Side-chain replacements in a minibinder against a DUF2267 domain-containing protein

The surface covered by the binder, on a DUF2267 domain-containing protein from Micrococcales, consisted of several helical segments and their adjoining loops. It mixed nonpolar and aromatic side chains with acidic and basic ones.

Target sequence: MQFDQFVDLVAKRANVPPSRAQTLTYDTLRTLAERISGGEARDLAAQLPAELKPMLSELVEENAEDFDVDEFVRRLAERAGVNEEAAREAARAVMVTLREAVSPGEWDEITSQLSADYNELVGPAAT

Starting binder sequence: SEDEERLIDYIIDRLRREEGFSEDEARDTRRRAENDPSTRALFFYLYRQHSEDRDSLRFDEDALERLFRTDDYRRLVRRLRR

Predicted complex (target, then binder):
Amino acid sequence: MQFDQFVDLVAKRANVPPSRAQTLTYDTLRTLAERISGGEARDLAAQLPAELKPMLSELVEENAEDFDVDEFVRRLAERAGVNEEAAREAARAVMVTLREAVSPGEWDEITSQLSADYNELVGPAAT
Amino acid sequence: SEDEERLIDYIIDRLRREEGFSEDEARDTRRRAENDPSTRALFFYLYRQHSEDRDSLRFDEDALERLFRTDDYRRLVRRLRR
């Protein structure tokens, strides 16, 4: 999946302009990289377009921090300058798009590192 | 764009003055900031995080000065020296 395609899908899914979707994607991946192991963040970055790669490695001081989905959303909201409801919607849009951009094996490895409370972001879409 | 060039110029000047980048390091950094998608994304993302208008790259000296005080800027400097 190319960078512009990724951002356009996030924009549609989060119902935001593409420029906003780009920033939200960066902030979400940066926050995800703090929650998963450094090895997994590197493996994930290898399957993504060049523009997204630095958000998973270059700005992350600590990996594998053990925080729940509420703290994930709080960090994202603070970084993005949005409220927590908007942050949840953005995170869901990014994670759905990420699932489509990476191999099933890579997706399973990412989600295996997340506790069950993260199902609101990475679980099946509400039907 | 002219604002993108000003942003890059300002950061490169800071690297030379305060981080000890050589002329060769500064030239390489400019080339990467102009041509490498990963480096461009990192430069402009970090700038936007400190600007009042996060949706644009309009030159804002105060935003750049705020960026230079952050751990994110320290991480950028380390990346650029690899």

The binder's third helix lay across target Tyr26, Pro54, Met55 and Leu59, and the loop after it reached target Arg20, Arg79 and Ala80. Its fifth helix and tail faced target Arg30, Glu58 and Glu61.

All structures were computed, and every statement about binding is a prediction drawn from the modeled interface, not a measurement. Each variant was made from, and compared with, the best design so far, called the reference. At first this was the starting binder.

1. Y45Q replaced binder Tyr45, in the third helix, which rested against target Tyr26, Asp27, Met55 and Leu59 and hydrogen-bonded to Asp27 and Arg30. The replacement was expected to reduce affinity. Glutamine still touched Tyr26 and Met55 but lost the other contacts, and a new salt bridge from binder Arg48 to target Asp27 did not compensate. The site probably needed both the broad ring of tyrosine and the reach of its hydroxyl group.

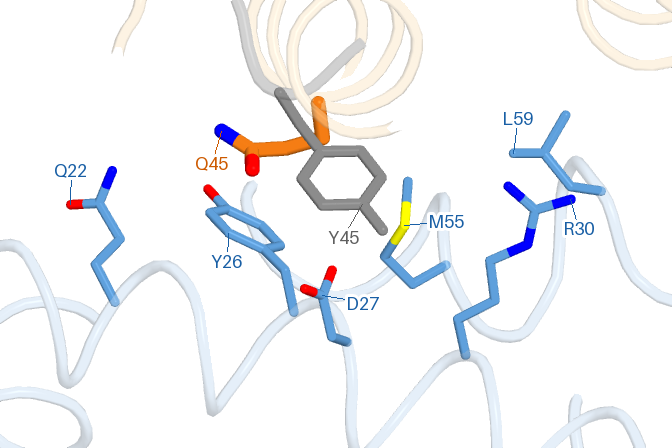
Y45Q beside target Tyr26, Asp27, Arg30, Met55 and Leu59, with the old side chain in gray, the new one in orange and target residues in blue. Dashes in these pictures mark polar contacts in a single prediction; the text follows the consensus of the predictions, so the two can differ.

2. Y45D put aspartate in place of the same tyrosine, with its nonpolar contacts and its hydrogen bonds to target Asp27 and Arg30. A large reduction in affinity was expected. The binder could not be placed reliably on the target, so no new contacts could be assigned. A short carboxylate would presumably leave the nonpolar surface uncovered while bringing negative charge near Asp27.

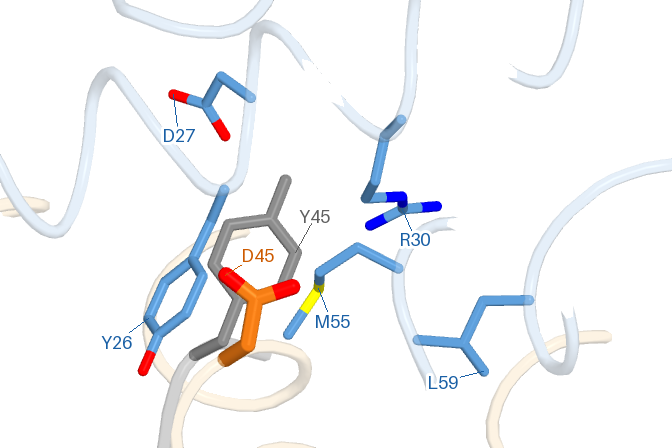
Y45D with target Tyr26, Asp27, Arg30, Met55 and Leu59.

3. At the end of the binder, R82H replaced an arginine that formed a salt bridge with target Glu58. Affinity was expected to remain about the same, and the reference was kept. Histidine made no lasting contact with the target, which suggested that this terminal ion pair contributed little, perhaps because water competes well for exposed charges.

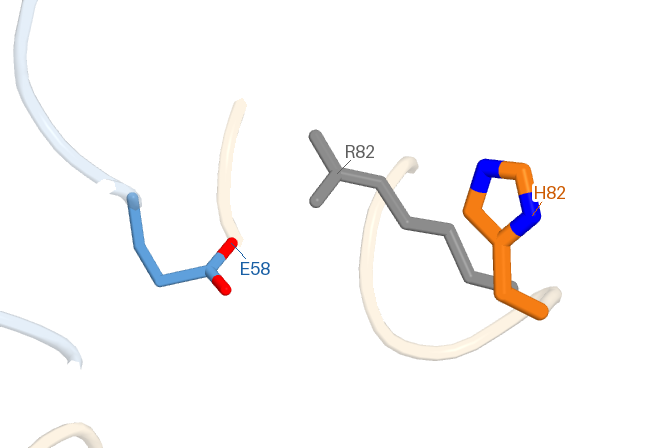
R82H with target Glu58.

4. A41G removed the methyl group of binder Ala41, which sat against target Glu51 one helical turn before Tyr45. This was expected to reduce affinity sharply. Glycine had no steady contact, and hydrogen bonds were lost from binder Ser38 to the backbone of target Ala50 and from binder Tyr45 to target Arg30. The methyl group may have helped seat the helix, which flexible glycine could also have destabilized.

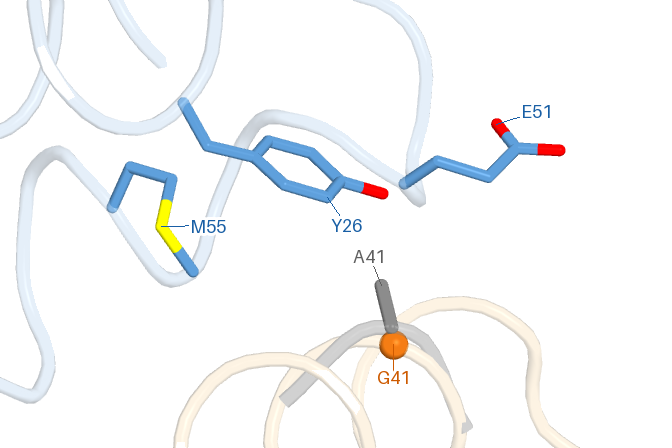
A41G with target Tyr26, Glu51 and Met55.

5. L42V shortened binder Leu42, a third-helix residue in contact with target Pro54, Glu58 and Leu59. No appreciable change in affinity was expected, so the reference stood. Valine no longer reached Glu58 but still met Pro54 and Leu59. Covering those nonpolar residues was apparently sufficient.

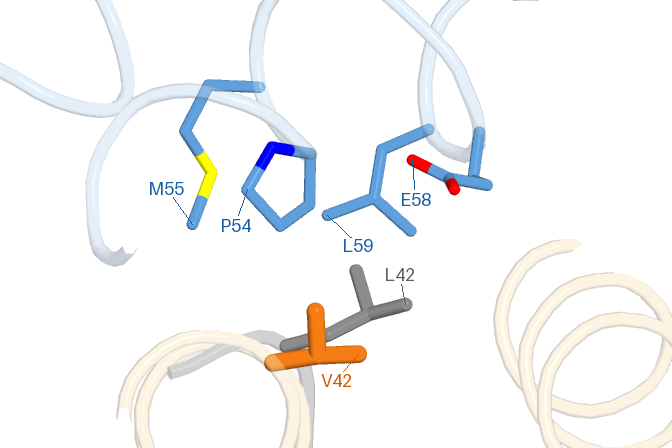
L42V with target Pro54, Met55, Glu58 and Leu59.

6. A41R introduced a long, positively charged side chain where binder Ala41 touched target Glu51. The variant was expected to have greatly reduced affinity, and modeling gave no dependable bound arrangement. Although arginine can pair with glutamate, it probably could not fit where the helix ran so close to the target.

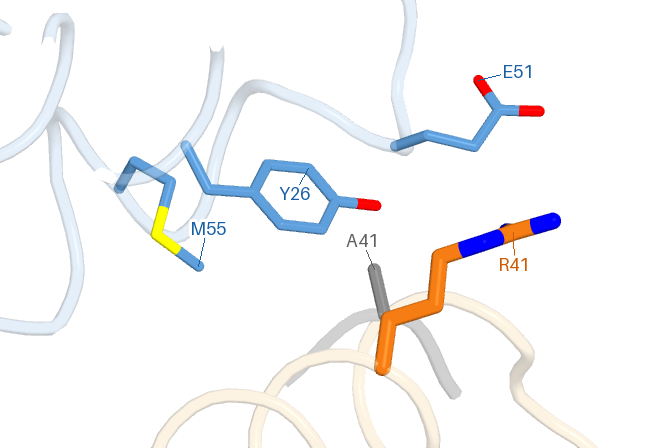
A41R with target Tyr26, Glu51 and Met55.

7. In the loop after the third helix, D55G replaced binder Asp55, the salt-bridge partner of target Arg20. Expected affinity was essentially unchanged, and the replacement was not retained. Glycine made no regular contact with the target. Like the terminal ion pair, this one at the rim of the interface seemed dispensable.

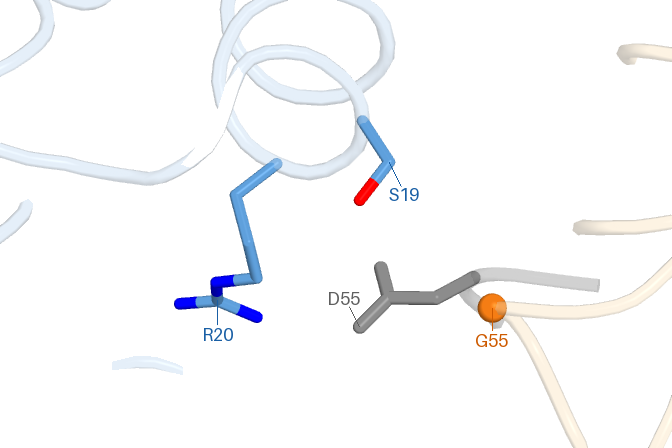
D55G with target Ser19 and Arg20.

8. A33L enlarged binder Ala33, a second-helix residue with no steady target contact. The replacement was expected to enhance affinity, and the variant became the reference. Leucine also stayed clear of the target. Elsewhere, binder Ser38 shifted its packing from target Pro54 to Ala50, binder Asp55 settled against target Arg20, and binder Gln49 lost a hydrogen bond to the backbone of target Arg79. These changes did not clearly explain the gain. The larger nonpolar side chain may have improved packing within the binder, steadying its binding helix.

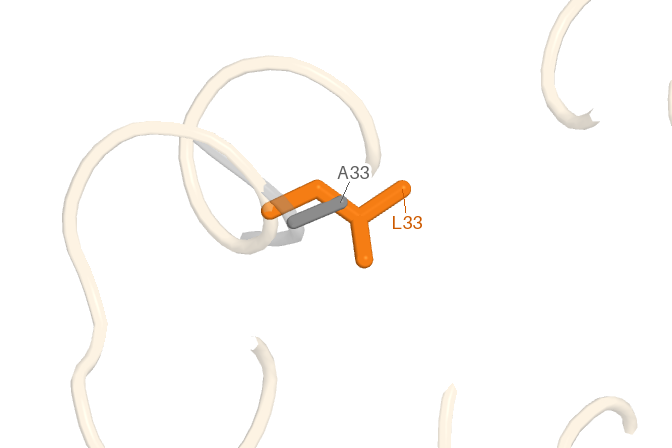
A33L, with no target residue close enough to be drawn.

9. R79Y, made on the reference containing Leu33, replaced binder Arg79 in the fifth helix, which lay against target Glu58 and formed a salt bridge with it. Enhanced affinity was expected, and this variant became the reference in turn. Tyrosine kept the close contact without the ion pair. Hydrogen bonds returned from binder Arg48 to target Gln22 and from binder Gln49 to the backbone of target Arg79, and binder Ser38 moved its packing back to target Pro54. A rigid ring may have fitted against Glu58 better than flexible arginine, while binder Arg82 still supplied an opposite charge.

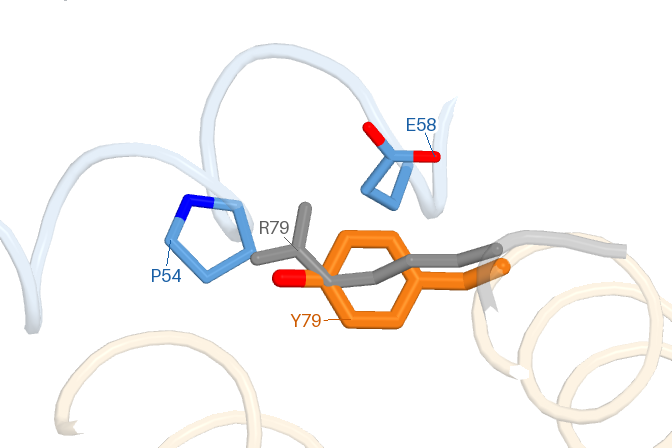
R79Y with target Pro54 and Glu58.

10. With Leu33 and Tyr79 now in place, L42F set an aromatic ring where binder Leu42 met target Pro54, Glu58 and Leu59. The variant was expected to match the reference in affinity and was not adopted. Phenylalanine touched the same residues, although binder Tyr45 lost contact with target Leu59 and binder Arg48 and Gln49 lost their hydrogen bonds. Together with the valine result, this suggested room for nonpolar side chains of quite different sizes.

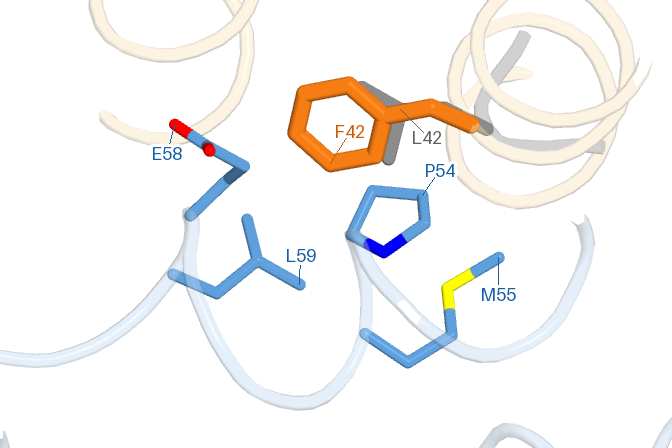
L42F with target Pro54, Met55, Glu58 and Leu59.

11. R78Y altered binder Arg78, in the fifth helix, which only grazed target Glu58. This was expected to leave affinity much as it was, and arginine was kept. The tyrosine found no consistent partner on the target. Unlike its neighbor at position 79, it probably lay too far outside the interface for a ring to help.

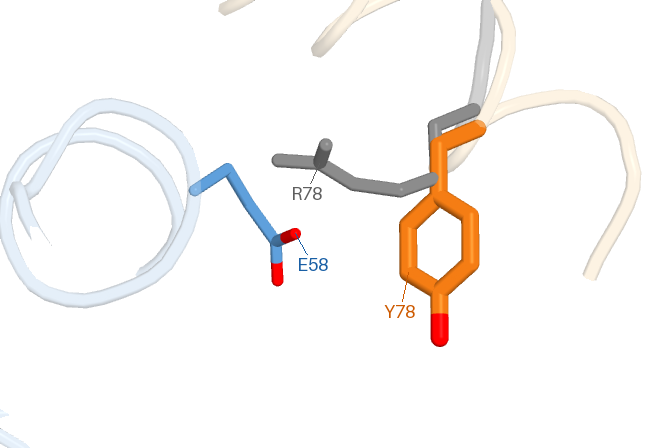
R78Y with target Glu58.

12. R75K exchanged one basic residue for another in the fifth helix. Binder Arg75 touched target Leu59, formed a salt bridge with Glu61 and lay near the like charge of Arg30. Little difference in affinity was expected, and the reference remained. Lysine preserved these features, adding a hydrogen bond to the backbone of Leu59 and closer contact with Glu61. Either long, positive side chain seemed able to do the job.

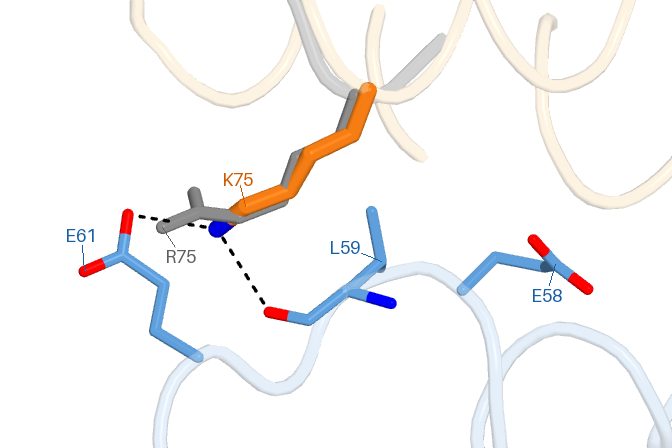
R75K with target Glu58, Leu59 and Glu61.

13. A41S added a hydroxyl group to binder Ala41, the small residue against target Glu51. The expected effect on affinity was negligible, so alanine stayed. Serine maintained the contact and hydrogen-bonded to the backbone of Glu51. It was evidently small enough to fit, though the new bond may only have offset the cost of taking a hydroxyl group out of water.

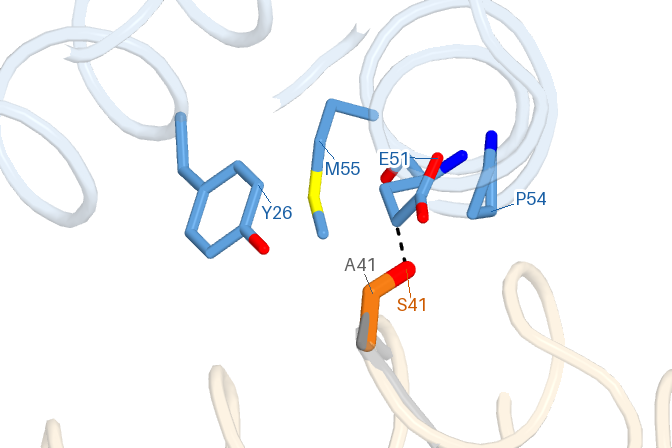
A41S with target Tyr26, Glu51, Pro54 and Met55.

14. A41I placed a branched nonpolar side chain at the same contact between binder Ala41 and target Glu51. Affinity was expected to be reduced substantially. Isoleucine touched target Tyr26 as well as Glu51, but farther along the helix, binder Arg48 and Gln49 lost their hydrogen bonds to the target. Its bulk probably forced the helix out of its best position. As with arginine, size appeared to be the obstacle.

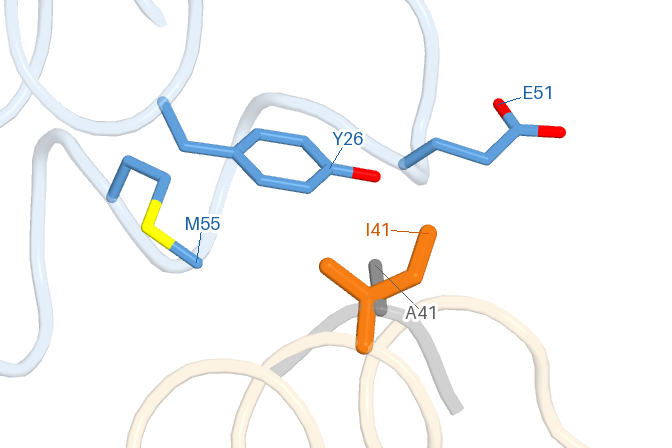
A41I with target Tyr26, Glu51 and Met55.

15. D55N removed the charge from binder Asp55, the loop residue paired with target Arg20, while preserving its shape. This was expected neither to enhance nor to reduce affinity, and it was not carried forward. Asparagine leaned against Arg20 without a salt bridge, supporting the inference from glycine that the charge mattered little.

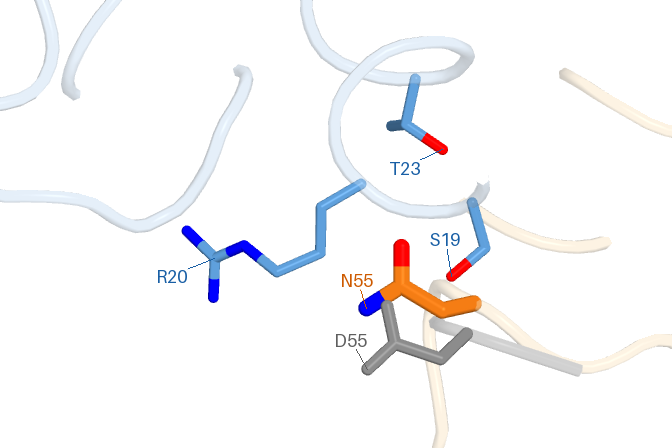
D55N with target Ser19, Arg20 and Thr23.

16. Near the start of the third helix, P37K replaced binder Pro37, which in the reference touched target Glu51. Comparable affinity was expected, and proline was retained. Lysine also lay against Glu51 but formed no salt bridge. The position seemed to offer an edge contact that did not depend on the proline ring.

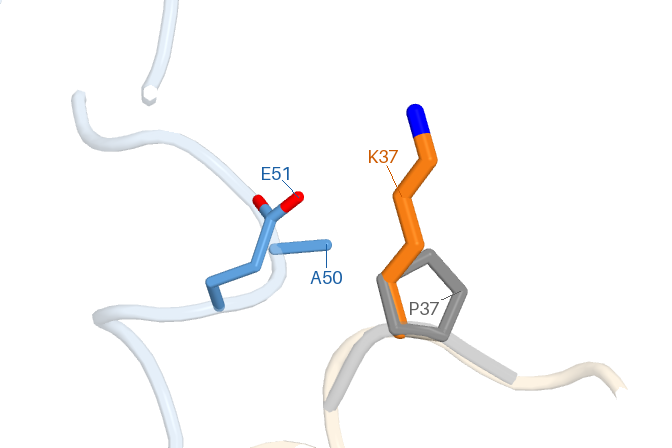
P37K with target Ala50 and Glu51.

17. L33F replaced binder Leu33, the second-helix residue that had no steady target contact. Expected affinity stayed level with that of the reference, which was kept. Phenylalanine likewise did not engage the target. If position 33 acted through packing inside the binder, either large nonpolar residue could serve.

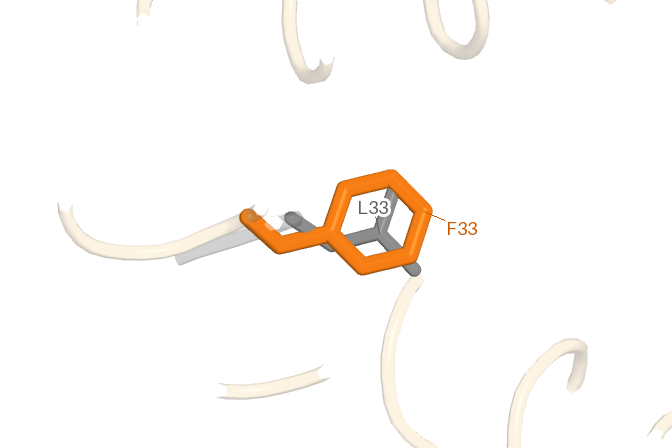
L33F, with no target residue near enough to be shown.

The best design overall was variant 9, which combined A33L and R79Y. It was expected to have much greater affinity than the starting binder, and its interface was modeled with confidence.

Final binder sequence: SEDEERLIDYIIDRLRREEGFSEDEARDTRRRLENDPSTRALFFYLYRQHSEDRDSLRFDEDALERLFRTDDYRRLVRYLRR

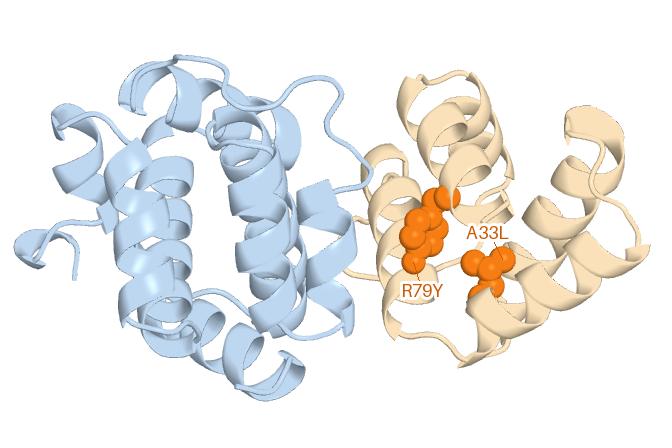
The final complex, with the target in pale blue, the binder in pale orange and the side chains that differ from the start as orange spheres.

The predictions favored an interface carried by the binder's third helix. Position 45 called for tyrosine, whose ring covered target Tyr26, Met55 and Leu59 while its hydroxyl reached Asp27; glutamine and especially aspartate were disfavored. Position 41, against target Glu51, needed a small side chain, alanine or serine, with glycine and bulky residues to be avoided. Position 42 accepted valine, leucine or phenylalanine over target Pro54 and Leu59. Binder Ser38, Leu46, Arg48, Gln49, Arg54 and Asp72 also made contacts but were never replaced, so their importance remained untested.

Around this center, the predictions favored tyrosine over arginine at binder position 79, against target Glu58, and accepted either arginine or lysine at position 75, beside target Glu61. The salt bridges from positions 55 and 82 could each be given up, and positions 37 and 78 tolerated the replacements tried. Away from the target, leucine or phenylalanine was preferred to alanine at position 33. Overall, predicted affinity depended more on a close fit along the binding helix, and possibly on support from within the binder, than on charge pairs at the rim.